User: The target is a YbhB/YbcL family Raf kinase inhibitor-like protein: MRRLVLVSAGLLSVLVAQGAEMDLNSQAFRPGGMIPAKYTCDGADISPPLTLPDPPAGTKSFALIMDDPDAPVGTWVHWVIWNIPATTRALEENIPKTASLPNGARQGTNDFKRIGYGGPCPPSGTHRYFFKLYALDTTLNLPPETTKSVLEDTMRGHILVQADLIGKYTR

The starting binder is a nanobody: QVQLQESGGGLVQPGGSLRLSCAASGSTSGIFLRGWYRQAPGKQRELVAAISSDGSTGYADSVKGRFTISRDNAKNTVYLQMNSLKPEDTAVYYCTAWDRRLRKLYWGQGTQVTVSS

Predicted starting complex, target first:
């Protein structure tokens, strides 16, 4: 007679892996705060500085999507960037508006139909701007015409963790 | 430059209807978004309705189900059909056109809509 699997009850330890804490910040504004005009269509329209976290083990690259869910006909995409090296801890302000960056990162097409960063430019009122950072277990091979939807589809199944930073801008 | 001309405003009783029109002229090839904003006395200007060049629409919650935005591309004109009007809809209504590439918003002069008994 087998001793019923008393061992099987002892083997059901749920190891809750401690999730990696991943925060995205900027020196230019507090979370939920107003984005300075320098980084918007009312100023120099350059990307803000971002402080990237230590990612979880297994991270091969970061991707970032900046978008505005408060736009008149739905979400408006401001920035699409991927293949940021996993060792990166800061994106300095004013990332060049080119498809390929010196560190190996790539940029896609925003909803202004330009490559790289396009700053807040709400037609009127206060909009929220979500900087969404993804730690990925891979790098991605995507062309410069890549949009948010293509990047999201390609990231599916590769996202280890996501961090959001929210800024606001009023016009 | 884009010029916008509104028409169709006026005085109407609660529950009534009005149709606003906005004709655009000038250099309109870059325009992605056409819309309507309103500004009530003592209030900030707010979005009412918008329509994109691909036909997507958006509405403020306060007007959903009562207002309909549409466009006639041949006439370069957008319309706002306003049904079941309430006193709270009283405002100056501005049509807008937004150039995606230039990121420039053009405004009409505005047309008054007054809803009172």
């Amino acid at each position: 007679m087998r001793r019923l699997v008393l061992v099987s009850a002892g083997l059901l330890s749920v190891l809750v892996a401690q999730g990696a804490e991943m925060d995205l910040n900027s020196q230019a504004f507090r979370p939920g705060g107003m984005i300075p005009a320098k980084y918007t269509c009312d100023g120099a329209d350059i990307s803000p500085p971002l402080t990237l976290p230590d990612p979880p083990a297994g991270t091969k690259s970061f991707a970032l999507i900046m978008d505005d869910p408060d736009a008149p006909v739905g979400t408006w995409v401001h920035w699409v960037i991927w293949n940021i090296p996993a060792t990166t801890r800061a994106l300095e302000e004013n990332i060049p508006k080119t498809a390929s960056l010196p560190n190996g990162a790539r940029q896609g097409t925003n909803d202004f139909k330009r490559i790289g960063y396009g700053g807040p430019c709400p037609p009127s009122g206060t909009h929220r701007y979500f900087f969404k950072l993804y730690a990925l277990d891979t790098t991605l091979n995507l062309p410069p015409e890549t949009t948010k939807s293509v990047l999201e589809d390609t990231m599916r199944g590769h996202i280890l963790v996501q961090a959001d930073l929210i800024g606001k801008y009023t016009r | 430059q884009v010029q916008l001309q509104e028409s169709g405003g006026g005085l109407v009783q609660p529950g009534g209807s009005l149709r606003l029109s906005c004709a655009a002229s000038g250099s309109t090839s870059g325009i992605f978004l056409r819309g309507w904003y309103r500004q009530a006395p003592g209030k900030q200007r707010e979005l009412v309705a918008a329509i994109s060049s691909d036909g997507s629409t958006g509405y403020a919650d306060s007007v959903k189900g009562r207002f309909t935005i549409s466009r006639d591309n041949a006439k370069n004109t957008v319309y706002l059909q306003m049904n079941s009007l309430k006193p709270e809809d009283t405002a100056v209504y501005y049509c807008t056109a937004w150039d995606r590439r230039l990121r420039k918003l053009y405004w009409g002069q505005g047309t008054q809509v007054t809803v009172s008994s």

Where do they meet?

Advisor: Mostly on target loops. Binder L33, L47 and A50 gather at target P72, with L33 also touching V73. Binder F32, W98 and R100 share the aromatic patch of target W76 and F112. Binder R103 pairs with target D45, while binder L105 and Y37 meet target P123 and S124, respectively.

All structures and outcomes here come from computation, with no affinity measured. Numbering is sequential along each chain, not an antibody scheme.

User: What does the binder change G58→V do?

Advisor: It comes out behind in the prediction, so the starting design remains the baseline. G58, in CDR2, grazes target P72 and V73. Valine might crowd that spot or restrict the backbone, but the variant has no reliable pose to check.

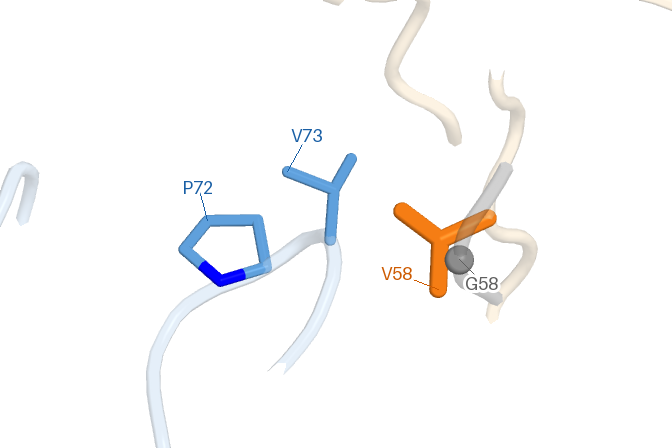
G58→V near target P72 and V73, with the old side chain gray, the new one orange and target residues blue. Only one of the repeated predictions is pictured each time, with dashes for its possible hydrogen bonds; a bond that most other predictions lack is treated as absent in the text.

User: And L33→I/R100→I/L105→S?

Advisor: The modelled interaction gets far weaker, and the baseline stays. In it, CDR1's L33 touches target P72 and V73; in CDR3, R100 meets target W76, F112 and K113, and L105 meets target P123. Small, polar serine may cover that proline poorly, but the variant cannot be placed confidently and no change is isolated.

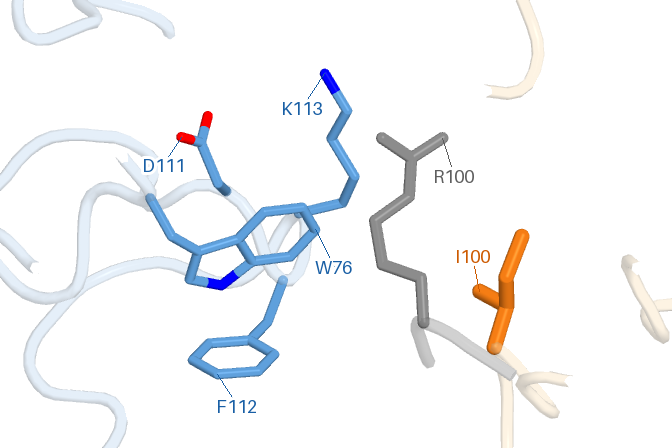
R100→I laid onto the earlier pose, beside target W76, F112 and K113.

User: How does R34→M/T57→I fare?

Advisor: It comes out ahead in the prediction and becomes the baseline. Position 34 in CDR1 has no steady target contact either way, and 57 in CDR2 still only brushes target V73. Binder S56 now rests against V73, while binder R103 leaves target C41. These small shifts don't clearly explain the gain.

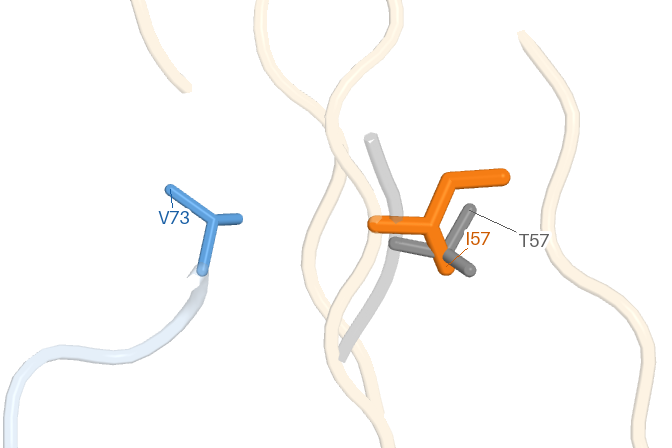
T57→I beside target V73.

User: What about R103→Q alone?

Advisor: This round falls far behind in the prediction and is dropped. R103 in CDR3 forms a salt bridge with target D45, hydrogen-bonds to the backbone of G119 and lies against F112 and C121. The variant has no dependable pose. Shorter, neutral and polar, glutamine plausibly replaces neither arginine's charge nor its packing.

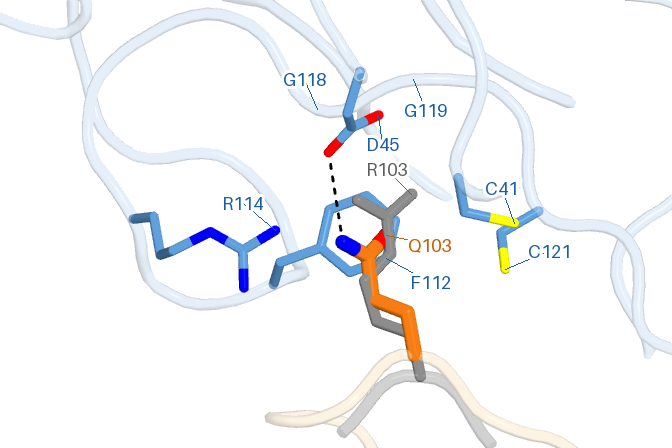
R103→Q among target D45, F112, G119 and C121.

User: What happens with L105→W?

Advisor: The modelled interaction gets far stronger, making this the baseline. Leucine touches only target P123; tryptophan spans P122 and P123 and hydrogen-bonds to the backbone of C121. Its broad ring suits flat proline surfaces and carries an NH donor, which probably explains the gain. Binder Y37 and W107 also reach target P123. Binder W98 trades target W76 for C121, and binder L33 leaves target P72.

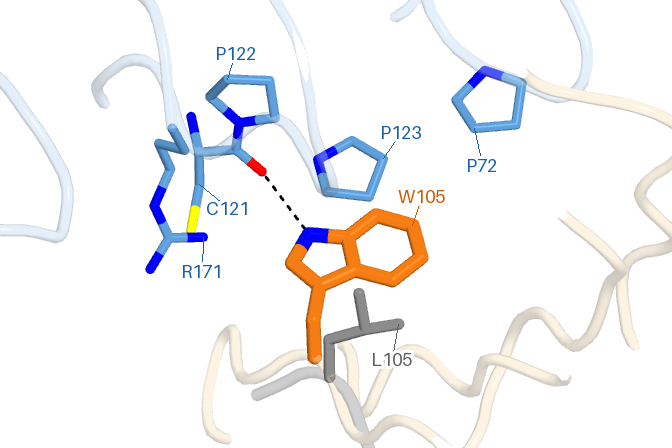
L105→W beside target C121, P122 and P123.

User: And the aromatic swaps F32→Y/W105→Y?

Advisor: They come out behind in the prediction, so neither is kept. Position 32 in CDR1 touches target W76 with either ring. Tyrosine at 105 retains target P123 but loses P122 and the bond to C121, suggesting that an aromatic ring alone is insufficient, though F32→Y may contribute.

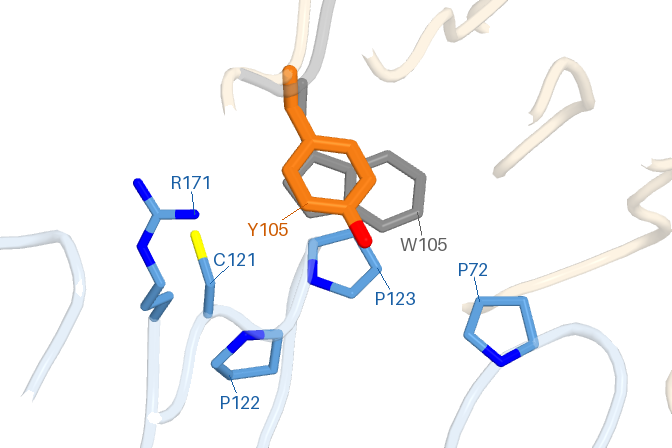
W105→Y beside target C121, P122 and P123.

User: What does G30→D/D54→E/I57→T/W105→L give?

Advisor: A far weaker modelled interaction, leaving the baseline in place. Positions 30 in CDR1 and 54 in CDR2 make no lasting contact before or after, and 57 still skims target V73. The likeliest cost is at 105, where leucine gives up target P122 and the C121 hydrogen bond. Binder A50 also loses target P72.

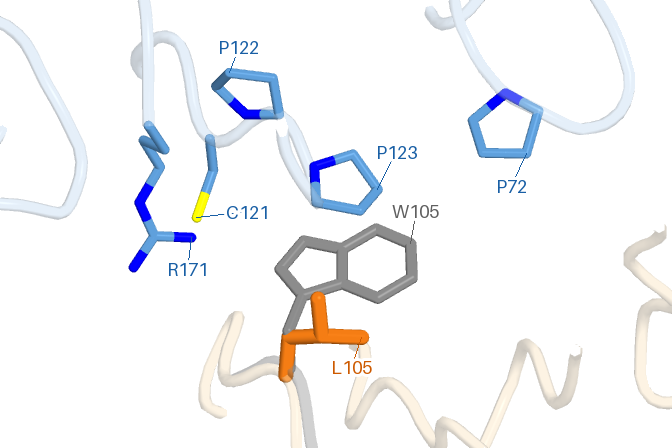
W105→L near target C121, P122 and P123.

User: How about L33→P/I57→F/G58→F?

Advisor: It lands far behind in the prediction and is discarded. Baseline L33 rests on target V73, while I57 and G58 lie at the fringe of the target's P72–V73 loop. Proline could distort CDR1, and two phenylalanines could crowd CDR2, but without a trustworthy pose these remain guesses.

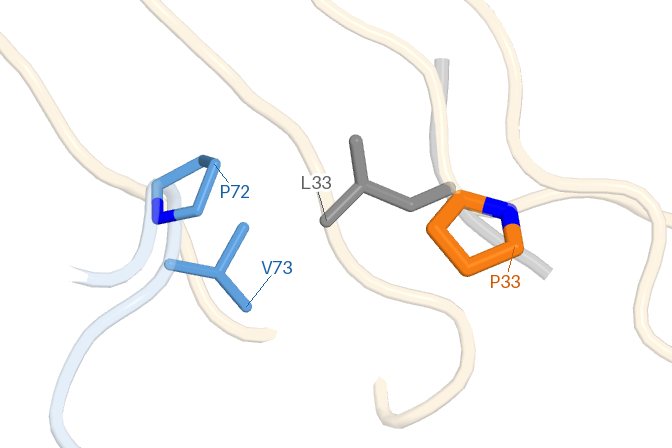
L33→P laid onto the earlier pose, near target P72 and V73.

User: And M34→R/S56→R/R100→F/W105→L?

Advisor: The modelled interaction becomes much weaker, so the baseline holds. The pose shifts, with position 34 still making no steady contact. In CDR2, R56 reaches target V73 and W76 and forms a salt bridge with D111, though near the like-charged K113. Binder F100 keeps target F112 but exchanges W76 and K113 for C121. Binder L105 again lacks the hydrogen bond and target P122, and binder W98 loses target F112. The losses may outweigh the new contacts.

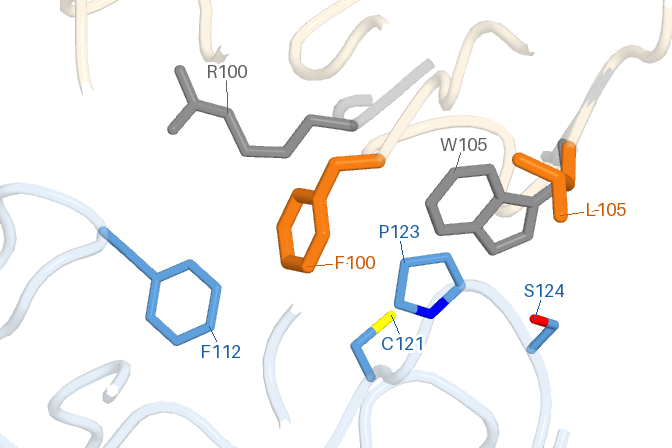
R100→F/W105→L with the old binder laid onto the new pose, near target F112, C121, P123 and S124.

User: What comes of L33→I/S56→R/R100→I/R103→M?

Advisor: This set comes out ahead in the prediction, and all four changes enter the baseline. I33 adds target W76 to its V73 contact. Where S56 only grazes target V73, R56 lies against V73 and W76, hydrogen-bonds to the T75 backbone and pairs with D111. I100 keeps just target F112. M103 gives up arginine's salt bridge and hydrogen bond but touches target C41, D45 and F112.

Replacing arginines 100 and 103 plausibly relieves repulsion from target K113 and R114; K113 now meets binder F32 and pairs with binder D54. No single change can claim the credit, but the D45 salt bridge appears dispensable here.

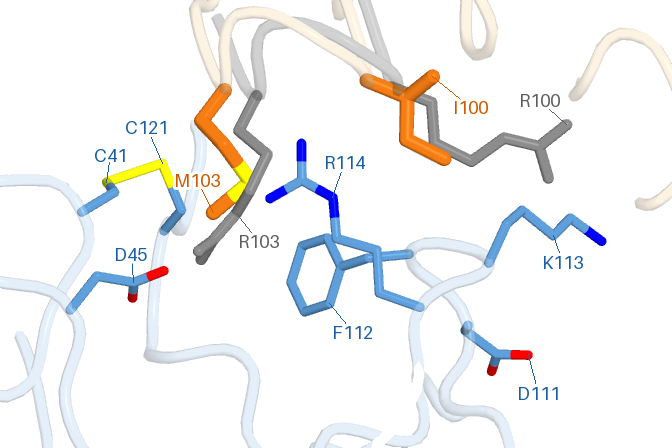
R103→M/R100→I among target C41, D45, F112, K113 and R114.

User: What about S52→D/R56→N/W105→I?

Advisor: The modelled interaction weakens, and the baseline is unchanged. Position 52 in CDR2 hardly reaches target V73 either way. N56 loses the salt bridge to target D111, the T75 bond and the W76 contact. I105 touches target C121 and P123, but its side chain cannot donate a hydrogen bond. Target K113 also loses binder F32 and D54, so several losses could contribute.

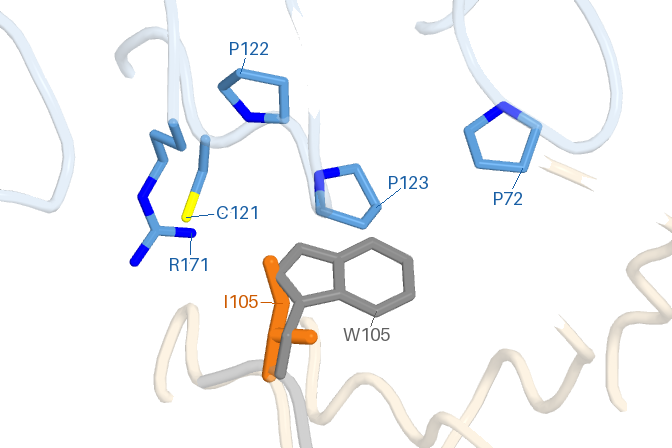
W105→I beside target C121, P122 and P123.

User: How does G30→S/W98→F/M103→I do?

Advisor: It moves ahead in the prediction and is carried forward as the baseline. Position 30 still has no steady contact. In CDR3, the smaller F98 keeps target F112 and releases C121, while I103 keeps target F112 and swaps C41 and D45 for R114 and C121. Binder W105 loses target P122. The two nonpolar replacements may fit together better around F112, though the contacts don't settle it.

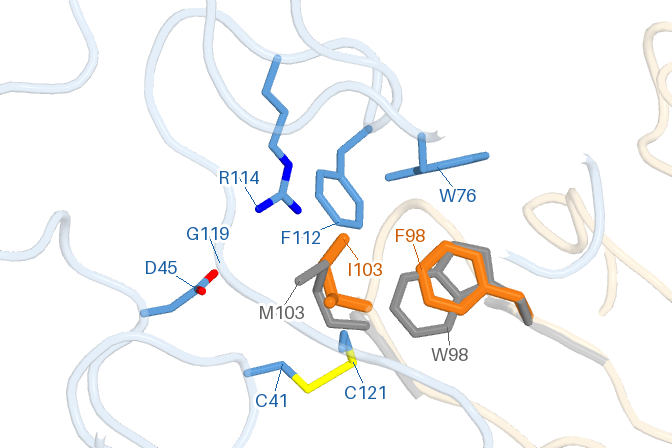
M103→I/W98→F among target W76, F112, R114 and C121.

User: And D54→I/I57→L?

Advisor: The prediction is about level, so the baseline stays. Position 54 loses a faint contact with target K113, and L57 skims target P72 and G74 as well as V73. Both positions seem peripheral in this design.

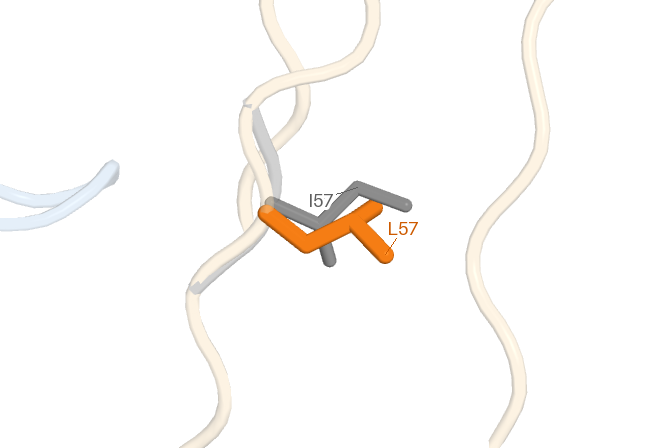
I57→L, with no target residue close enough to be drawn.

User: What does D54→G/W105→I do?

Advisor: It makes the modelled interaction weaker and is not kept. G54 loses the light touch on target K113. I105 retains target P123 without the C121 hydrogen bond. Binder R56 loses its salt bridge to target D111, although it gains a bond to the V73 backbone. The previous round tolerates losing D54, which points toward 105, but glycine's flexibility could also matter.

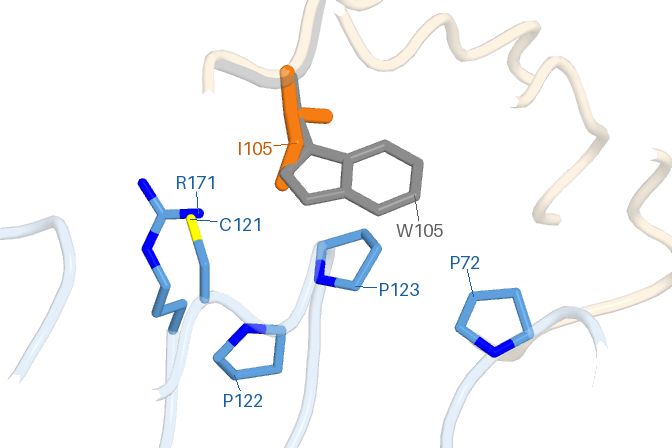
W105→I near target C121, P122 and P123.

User: And I57→T/I100→L/W105→N?

Advisor: That combination trails the baseline in the prediction and is set aside. Position 57 still brushes target V73, and either residue at 100 meets target W76 and F112. N105 touches target P123 but misses the C121 bond, perhaps because its donor has too short a reach. The salt bridge from binder R56 to target D111 disappears too.

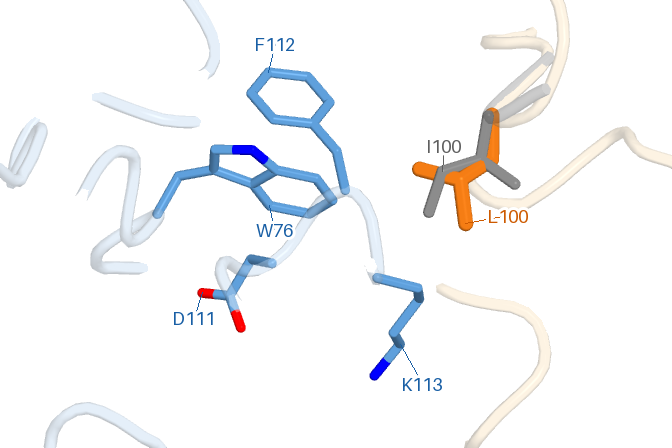
I100→L beside target W76, D111, F112 and K113.

User: Which design is best overall?

Advisor: The baseline set by G30→S/W98→F/M103→I: QVQLQESGGGLVQPGGSLRLSCAASGSTSSIFIMGWYRQAPGKQRELVAAISSDGRIGYADSVKGRFTISRDNAKNTVYLQMNSLKPEDTAVYYCTAFDIRLIKWYWGQGTQVTVSS

Relative to the start, it carries G30→S/L33→I/R34→M/S56→R/T57→I/W98→F/R100→I/R103→I/L105→W. It comes out far ahead in the prediction, with a confidently modelled interface.

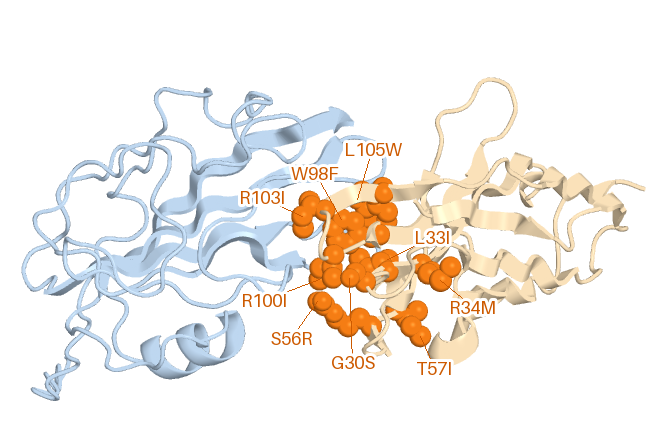
The whole final complex, with the target pale blue, the binder pale orange and side chains that differ from the start as orange spheres.

User: What does this target want from a binder?

Advisor: The predictions most clearly favor tryptophan at binder 105, covering target P123 and bonding to the C121 backbone. That gain comes from a single change, and every round replacing the tryptophan falls behind, though always alongside other changes.

On evidence from combined changes, they also favor nonpolar side chains at binder 98, 100 and 103 around target F112, and arginine at binder 56 reaching target D111. Binder F32 and I33 cover target W76, and binder R101 makes a backbone hydrogen bond with target R114. Binder L47 and A50 sit on target P72, while the framework aromatics Y37 and W107 cover target P123 and S124.

The predictions argue against glutamine at binder 103 and valine at 58, where glycine is the safer choice. More tentatively, they discourage proline at 33 combined with bulky rings at 57 and 58, and positive charge in CDR3 at 100 and 103, beside target K113 and R114.